# Editing an antibody against UPF0122 protein C819_02534

The surface this antibody Fv covers is mostly helical, with a loop near the target's N-terminus, and it mixes charged side chains with hydrophobic ones. The target is the bacterial UPF0122 protein C819_02534.

Target sequence: MEKIVEQGFLYDFYGELLTEHQKKIYEDVVYNDYSLTEIARENGISRQGVHDLVRRCNHILLEYENKLHLVERFMKVKENVSQIEKLSENMEITREELAEKVRVLSRQILEEL

Starting design: VH: EVQLVESGGGLVQPGGSLRLSCAASEFFSDDHSFSWVRQAPGKGLEWVSVINSQGRTGYADSVKGRFTISRDSSKNTLYLQMNSLRAEDTAVYYCARASLFLDLEYWGQGTLVTVSS VL: DIQMTQPPSPLFASVGDRVTITCRASQSIINKVAWYQQKPGKAPKLLIYKASKLRSGVPSRFSGSGSETEFTLTISSLQPDDFATYYCQQSMDDPLTFGQGTKVEIK

Computed backbone of the complex, before any changes:
């Protein structure tokens, strides 16, 4: 699921804002590839209980992202840097074209920092 | 600019199979999530399937067990294998590239699949 | 599944009108909503993400607002190019779901 990739970034930036119990279960979902059924079994709770805890964690992490935008800014910078890297490998563009494209991408990166 | 082009649609009988392809013009890397979205004639949009940047897949309940999403990074191509087709699968099928936030930023023009006797 | 509900189509408007399209989620999705524009025979086009963020290249007459369960797309001054069908979509939970669409037609 694409949610696991998004959840990994959200957890990387904001995971310290969760309780230790929430972190453990969330890490099992995101990093350790456990099913909700497996997590429920290991923790002695219902599958619905795990689902509700994960939804609550998602809500907490998304609230911080909606205020701070750190994941979005990181991804915009990463995409712009990747484009600069690909431009440096392109032997078909002129030096003037390369300079202009790198200038635009660099300015976009600075706008996010 | 990312361009996505679907192909492989056509007329097929119920119970038949089709394989849809989606070719990307620029960056079809394993770092992006891709979805198939369909639209029946005169109807709204329905999400069908996703493959994420880590290769995990998801399916709508209506297609689970019949459709398989996959990709071939060496060919910059996304696939949808559709088996056991039904009349209700008749639709235009779009491929789309999602942002990290699951918004569908880039769409192909679609390919029509018609399931009819 | 999270249901996304849009008002019945069509919505009739004239060039220059302020047009507001609503979308309601069956449960809180915070701001995990996107808006798409689709014209006949064309693929959808992303306009707004995160409820209110305008995609690069989209005219500033488009705006989005709302949170939790109620969301709106606003066109401040309708242009001839804006007659189309508009869909909201939630990305809070799988499966991703769309509203039924709201078609904006000439009055």

Numbering runs sequentially along each chain, without an antibody numbering scheme. All structures are predicted, and each binding verdict comes from scoring them, with nothing measured. Each step edits the incumbent, the best design so far.

## Step 1

Problem: Heavy-chain L102 rests on target E2, light-chain I30 on H59 and L62, and light-chain K32 pairs with E6 and touches L62. What follows from L102->Y, I30->L and K32->H?

Solution: The set is predicted to be deleterious. No reliable pose emerges, so contacts cannot explain why.

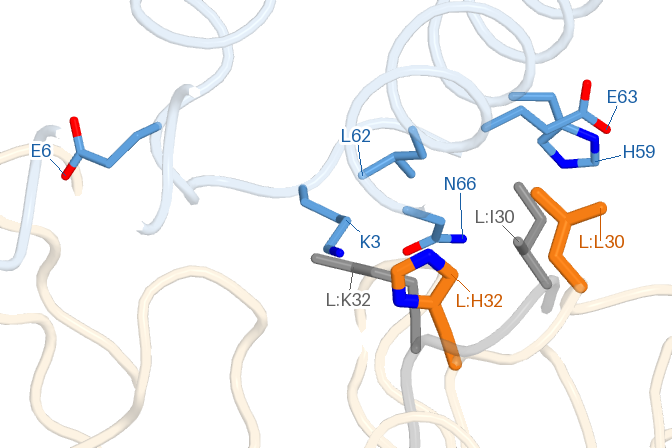
Light-chain I30->L and K32->H near target E6, H59 and L62, with old side chains gray, new ones orange and target residues blue. These views use one predicted model apiece and draw its polar contacts as dashes; the discussion ignores those that don't recur across predictions.

## Step 2

Problem: Heavy-chain F28 has no steady contact, while heavy-chain L100 packs against target V5, E6, F9 and M75. How do F28->I and L100->V fare with light-chain K32->Q, at the salt bridge to E6?

Solution: They are predicted to improve binding, and all three carry forward. I28 remains free, V100 keeps all but V5, and Q32 keeps only L62. In a shifted pose, heavy-chain D31 pairs with target K78, S33 hydrogen-bonds to E6 and V50 meets I4. The smaller valine may permit this reseating, though no edit is isolated.

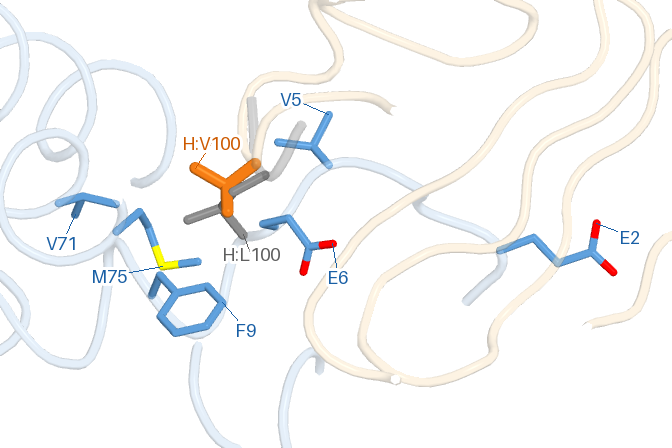
Heavy-chain L100->V beside target V5, E6, F9 and M75.

## Step 3

Problem: Heavy-chain G58 grazes target I4, and light-chain S91 grazes V5. What happens with G58->R and S91->D?

Solution: The pair is computed to be unfavorable. R58 reaches target M1 and D91 makes a backbone hydrogen bond with K3, but the pose moves and those three recently gained contacts disappear. The larger side chains may displace the binder.

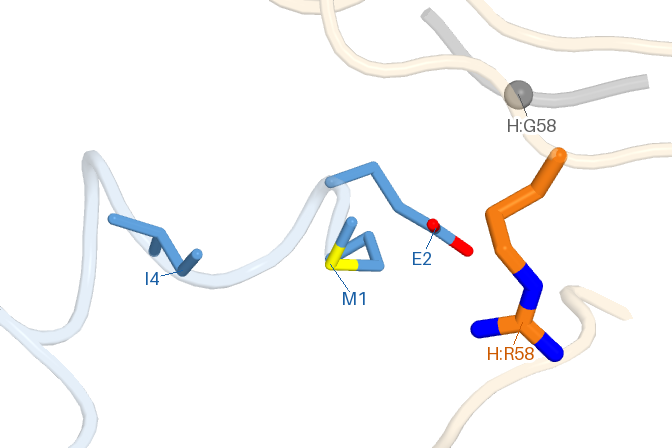
Heavy-chain G58->R near target M1, E2 and I4.

## Step 4

Problem: Heavy-chain N52 brushes target K3, I4 and E6, and light-chain M92 lies against L62. Do N52->D and M92->R help?

Solution: They are predicted to be severely damaging, leaving no trustworthy pose. Aspartate might repel target E6, and arginine may suit the hydrophobic L62 poorly, with R55 nearby.

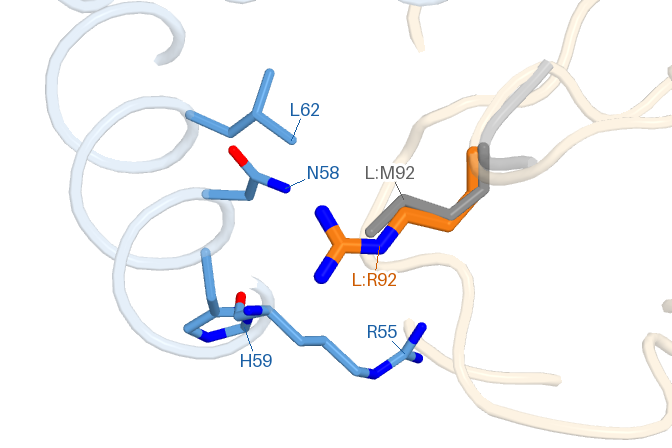
Light-chain M92->R, laid onto the earlier pose, near target R55, H59 and L62.

## Step 5

Problem: Heavy-chain D31 packs and forms a salt bridge with target K78, and heavy-chain H32 hydrogen-bonds to E79. What do D31->N and H32->Y bring?

Solution: The edits are predicted to be beneficial, and both join the incumbent. N31 still packs on target K78 and hydrogen-bonds to its backbone, E79 and S82. Y32 lies against E79, which also gains a bond from heavy-chain S29. An amide can donate hydrogen bonds where a carboxylate cannot, plausibly outweighing the lost salt bridge, but the two edits share the credit.

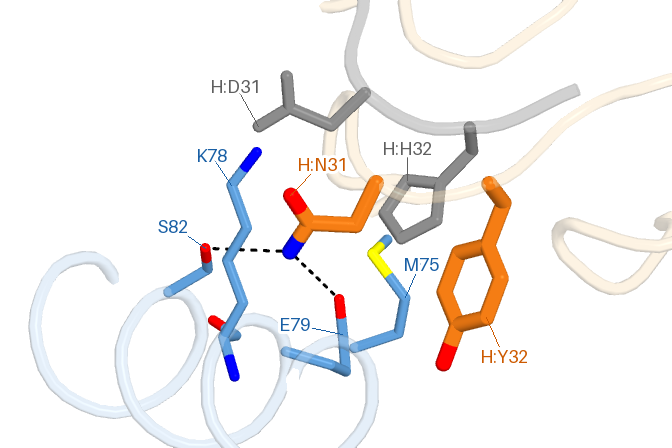
Heavy-chain D31->N and H32->Y beside target K78, E79 and S82.

## Step 6

Problem: Heavy-chain I28 has no steady partner, heavy-chain Q54 skims target E6 and F9, and light-chain Q32 touches L62. How do I28->T, Q54->N and Q32->M compare?

Solution: This variant is inferior by the score. M32 keeps target L62, while T28 and N54 make no lasting contact. Heavy-chain F27 leaves target K86, and the S29 bond to E79 and N31 bond to the K78 backbone vanish, suggesting a disturbed CDR-H1 loop.

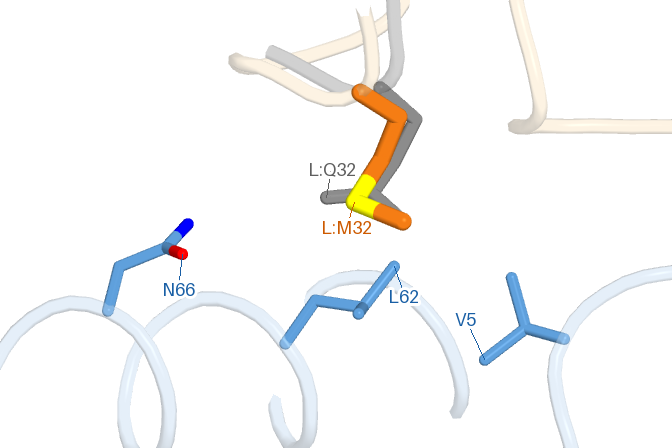
Light-chain Q32->M near target V5, L62 and N66.

## Step 7

Problem: Light-chain Q27 grazes target R55, I30 covers H59 and L62, and D94 contacts K3 and I4. What is the effect of Q27->N, I30->M and D94->N?

Solution: The set is predicted to be neutral, and the incumbent stays. N27 still grazes target R55, M30 adds E63, and N94 keeps I4 while trading K3 for a bond to the E2 backbone. Similar chemistry probably preserves similar contacts.

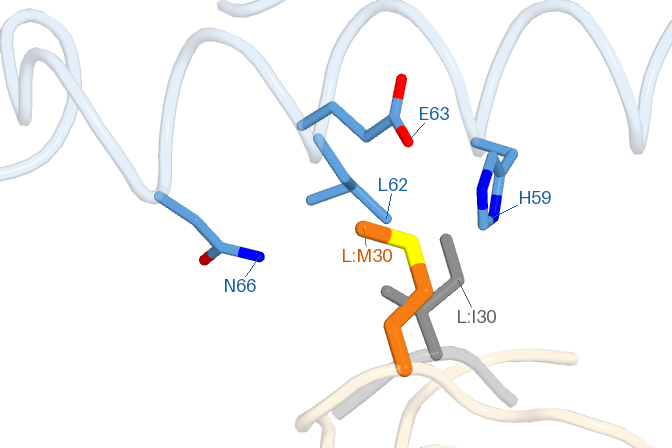
Light-chain I30->M beside target H59, L62 and E63.

## Step 8

Problem: Heavy-chain N52 now packs against target E6. Light-chain S28 has a backbone hydrogen bond with R55, and light-chain S91 skims V5. Where do N52->T, S28->R and S91->R lead?

Solution: They are predicted to impair binding. T52 moves to target V5, neither arginine makes more than glancing contact, and the CDR-H1 contacts lost in step 6 go again. R28 may be a poor neighbor for the like-charged R55.

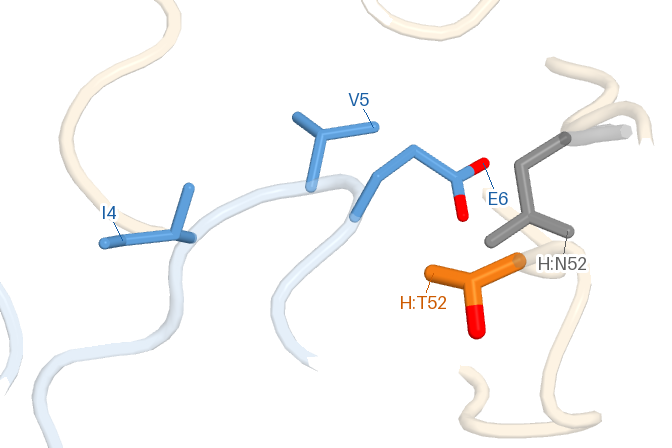
Heavy-chain N52->T near target I4, V5 and E6.

## Step 9

Problem: Heavy-chain Y32 leans on target E79, and heavy-chain L102 on I4 and V5. What comes of Y32->K and L102->S?

Solution: The result is computed to be unfavorable. K32 hardly reaches target E79 despite its opposite charge, S102 loses contact, and heavy-chain N31 loses its packing and backbone bond with K78. Serine is probably too small and polar for the hydrophobic I4 and V5.

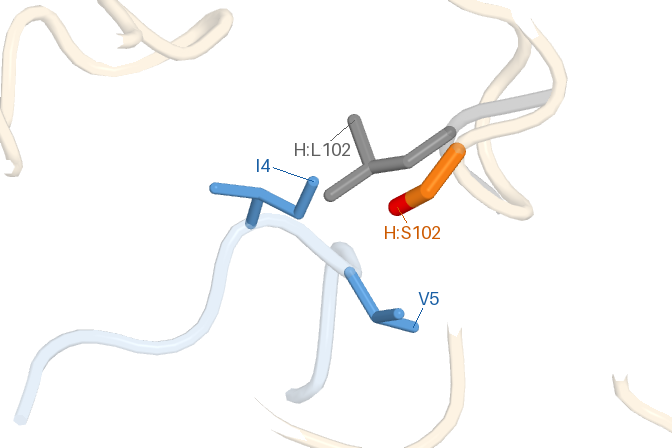
Heavy-chain L102->S near target I4 and V5.

## Step 10

Problem: Light-chain L96 touches target I4, and heavy-chain Y32 touches E79. Is anything gained by L96->F with Y32->H?

Solution: The pair is predicted to be deleterious. F96 keeps target I4, but H32 only brushes E79, and heavy-chain N31 loses its bonds to E79 and the K78 backbone. Tyrosine may help position its neighbor better than histidine does.

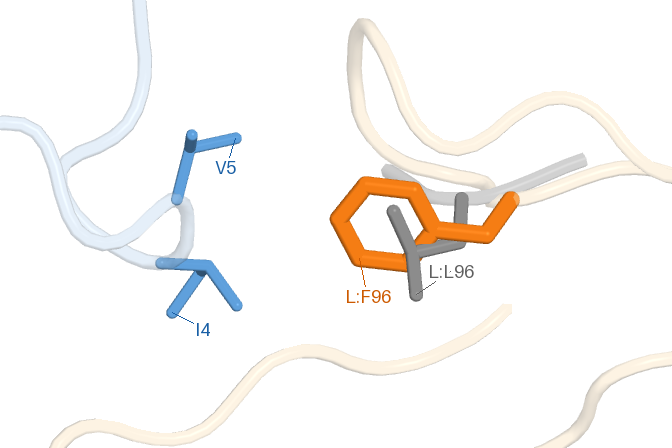
Light-chain L96->F beside target I4 and V5.

## Step 11

Problem: Heavy-chain V100 sits against target E6, F9 and M75, and light-chain N31 hydrogen-bonds to N66. How do V100->R and N31->G perform?

Solution: They are far inferior by the score. R100 retains target F9 and M75 but brings its charge close to K78, while G31 loses the bond to N66. The pose shifts and CDR-H1 contacts break. Repulsion and the missing amide could both contribute.

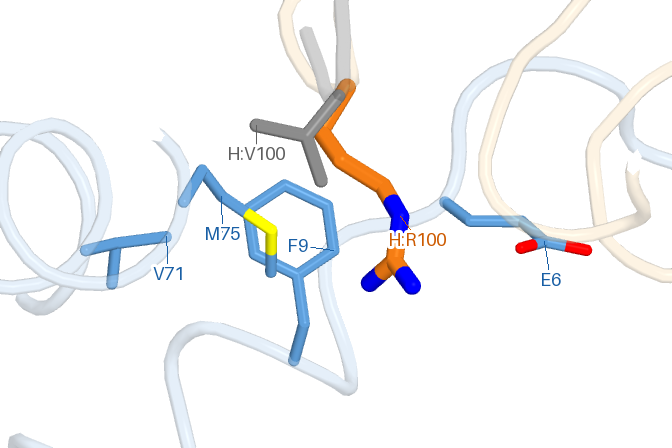
Heavy-chain V100->R near target E6, F9 and M75.

## Step 12

Problem: Heavy-chain G58 lies just within reach of target I4, and light-chain D94 packs against K3 and I4. What about G58->K and D94->F?

Solution: These edits are predicted to impair binding. K58 grazes target E2, F94 moves onto E2, and heavy-chain S53 and L102 lose E6 and V5 respectively. As in step 3, added bulk may fit poorly around the target's N-terminal loop.

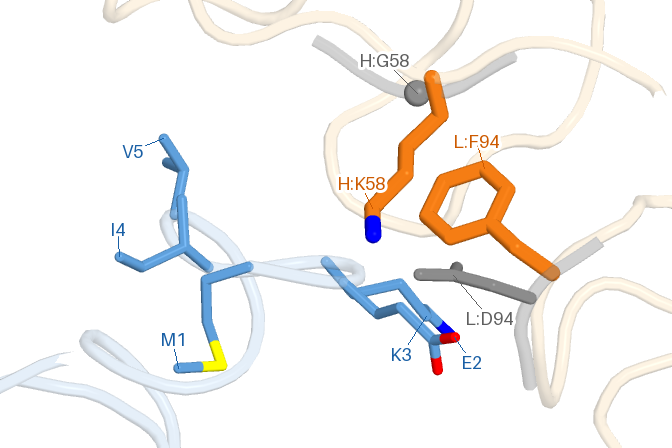
Light-chain D94->F and heavy-chain G58->K near target E2, K3 and I4.

## Step 13

Problem: Heavy-chain N31 bonds to target K78, E79 and S82, Y32 rests on E79, and F101 on E65 and V71. What results from N31->D, Y32->S and F101->L?

Solution: The trio is predicted to be strongly deleterious. D31 regains the salt bridge to target K78 but gives up the hydrogen-bond network, and neither S32 nor L101 holds a contact. One ion pair apparently cannot replace those bonds and two aromatic rings.

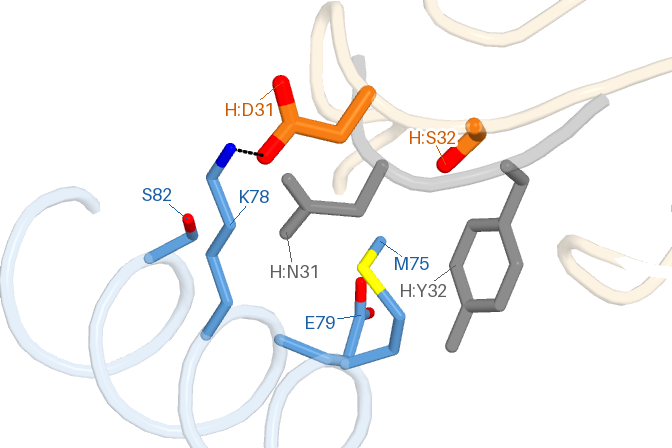
Heavy-chain N31->D and Y32->S near target K78, E79 and S82.

## Step 14

Problem: Heavy-chain Y32 contacts target E79, and heavy-chain L102 contacts I4 and V5. How does Y32->K fare alongside L102->I?

Solution: The combination is computed to be unfavorable. The pose shifts and neither new residue keeps a steady contact. Leucine's shape may matter as well as its hydrophobicity, although K32, shared with step 9, could explain both setbacks.

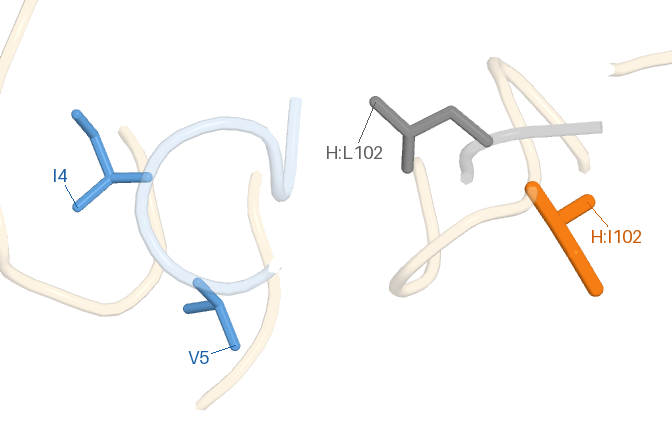
Heavy-chain L102->I near target I4 and V5.

## Step 15

Problem: Heavy-chain N52 meets target E6, and heavy-chain Y32 meets E79. What changes with N52->F and Y32->N?

Solution: The variant is inferior by the score. F52 spreads across target K3, I4 and E6, but N32 scarcely touches E79, and heavy-chain N31 loses its bonds to E79 and the K78 backbone while gaining another to K78. The extra packing seemingly fails to offset these losses.

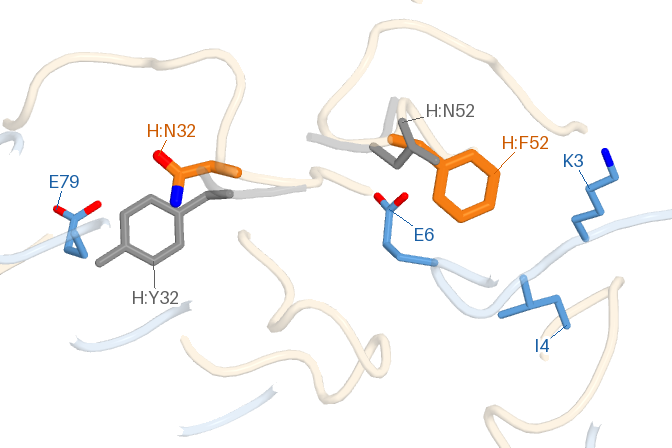
Heavy-chain N52->F and Y32->N with target K3, I4, E6 and E79.

## Step 16

Problem: Heavy-chain N31 engages target K78, E79 and S82, heavy-chain F101 covers E65 and V71, and light-chain D93 pairs with K3. What do N31->D, F101->G and D93->R do?

Solution: They are predicted to be highly damaging, and no dependable pose is found. Plausibly, removing a hydrogen-bond donor and a ring while reversing a paired charge weakens three sites at once.

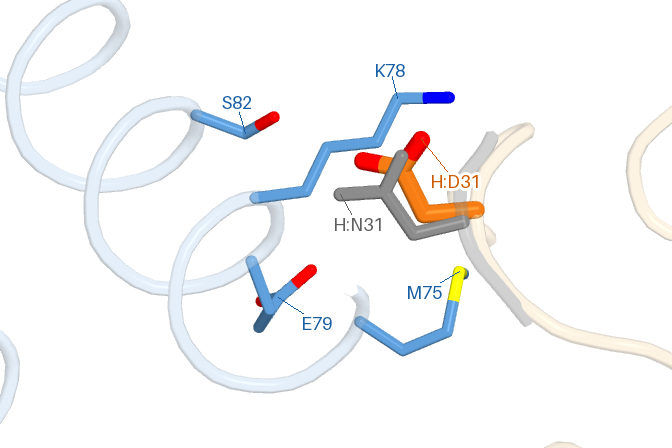
Heavy-chain N31->D, laid onto the earlier pose, near target K78, E79 and S82.

## Step 17

Problem: Heavy-chain F27 packs against target Q83 and K86, and heavy-chain T57 skims E2 and I4. How do F27->Y and T57->I turn out?

Solution: The pair is predicted to be advantageous and becomes part of the incumbent. Y27 keeps only target K86, and I57 still just skims, so their own contacts do not explain the gain. Small adjustments elsewhere might: heavy-chain N31 adds a bond to target K78, heavy-chain F101 reaches E6, and light-chain Q27 bonds to R55, although heavy-chain S53 loses E6 and V100 loses F9.

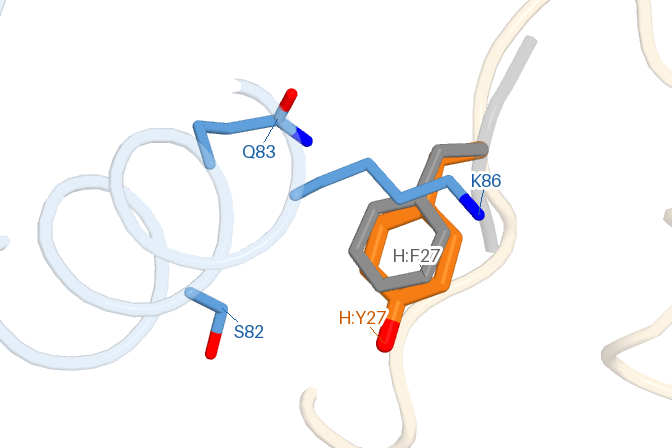
Heavy-chain F27->Y beside target S82, Q83 and K86.

## Step 18

Problem: Heavy-chain Y32 rests on target E79, heavy-chain F101 spans E6, L10, E65 and V71, and light-chain I30 covers H59 and L62. What follows from Y32->F, F101->L and I30->E?

Solution: The set is computed to be very unfavorable. F32 keeps target E79, yet heavy-chain S29 and N31 lose their bonds to it. L101 touches only L62, and E30 sits near the like-charged E63. Lost ring packing and repulsion are both likely contributors.

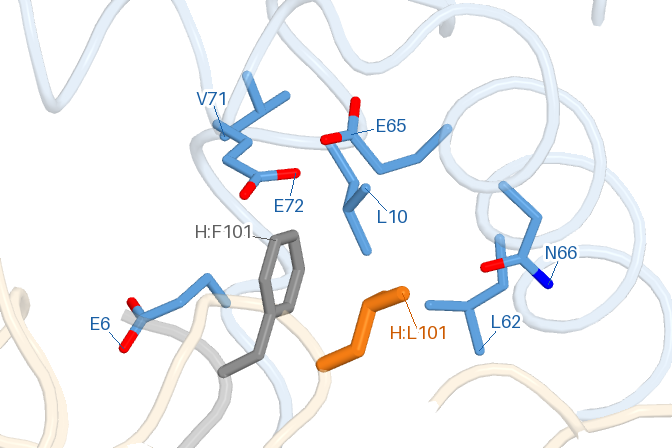
Heavy-chain F101->L among target E6, L10, L62, E65 and V71.

## What this target wants

The best design comes from step 17. It carries heavy-chain F27->Y, F28->I, D31->N, H32->Y, T57->I and L100->V, plus light-chain K32->Q. It is far superior to the start by the score, with a moderately confident predicted interface.

Final design: VH: EVQLVESGGGLVQPGGSLRLSCAASEYISDNYSFSWVRQAPGKGLEWVSVINSQGRIGYADSVKGRFTISRDSSKNTLYLQMNSLRAEDTAVYYCARASVFLDLEYWGQGTLVTVSS VL: DIQMTQPPSPLFASVGDRVTITCRASQSIINQVAWYQQKPGKAPKLLIYKASKLRSGVPSRFSGSGSETEFTLTISSLQPDDFATYYCQQSMDDPLTFGQGTKVEIK

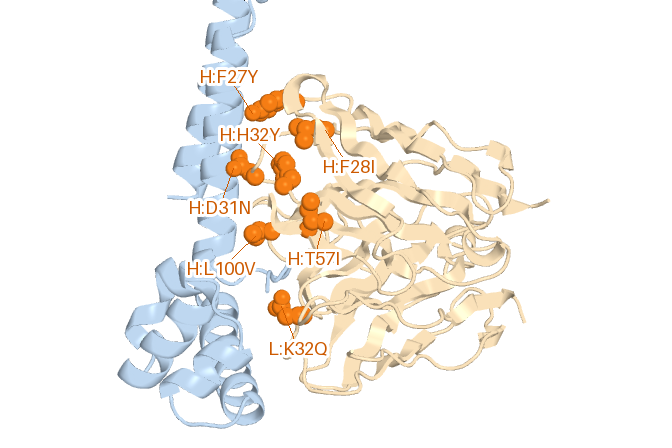
The final complex, with the target pale blue, the binder pale orange and side chains that differ from the start as orange spheres.

At target K78, E79 and S82, the predictions favor neutral hydrogen bonding from heavy-chain S29 and N31, with Y32 alongside and Y27 against K86. In CDR-H3 they favor a compact hydrophobic V100 at target M75, an aromatic F101 reaching L10 and V71, and L102 on I4 and V5. Light-chain I30, Q32 and M92 cover target L62 with uncharged side chains, while light-chain N31 bonds to N66. The salt bridges that remain join light-chain K50 to target E72 and light-chain D93 to K3.

The predictions disfavor long basic residues at heavy-chain 58 and 100, replacing heavy-chain Y32 or shrinking F101, and charges at light-chain 30 or 92. Because every step combines edits, these preferences are inferences, firmest where the same pattern recurs.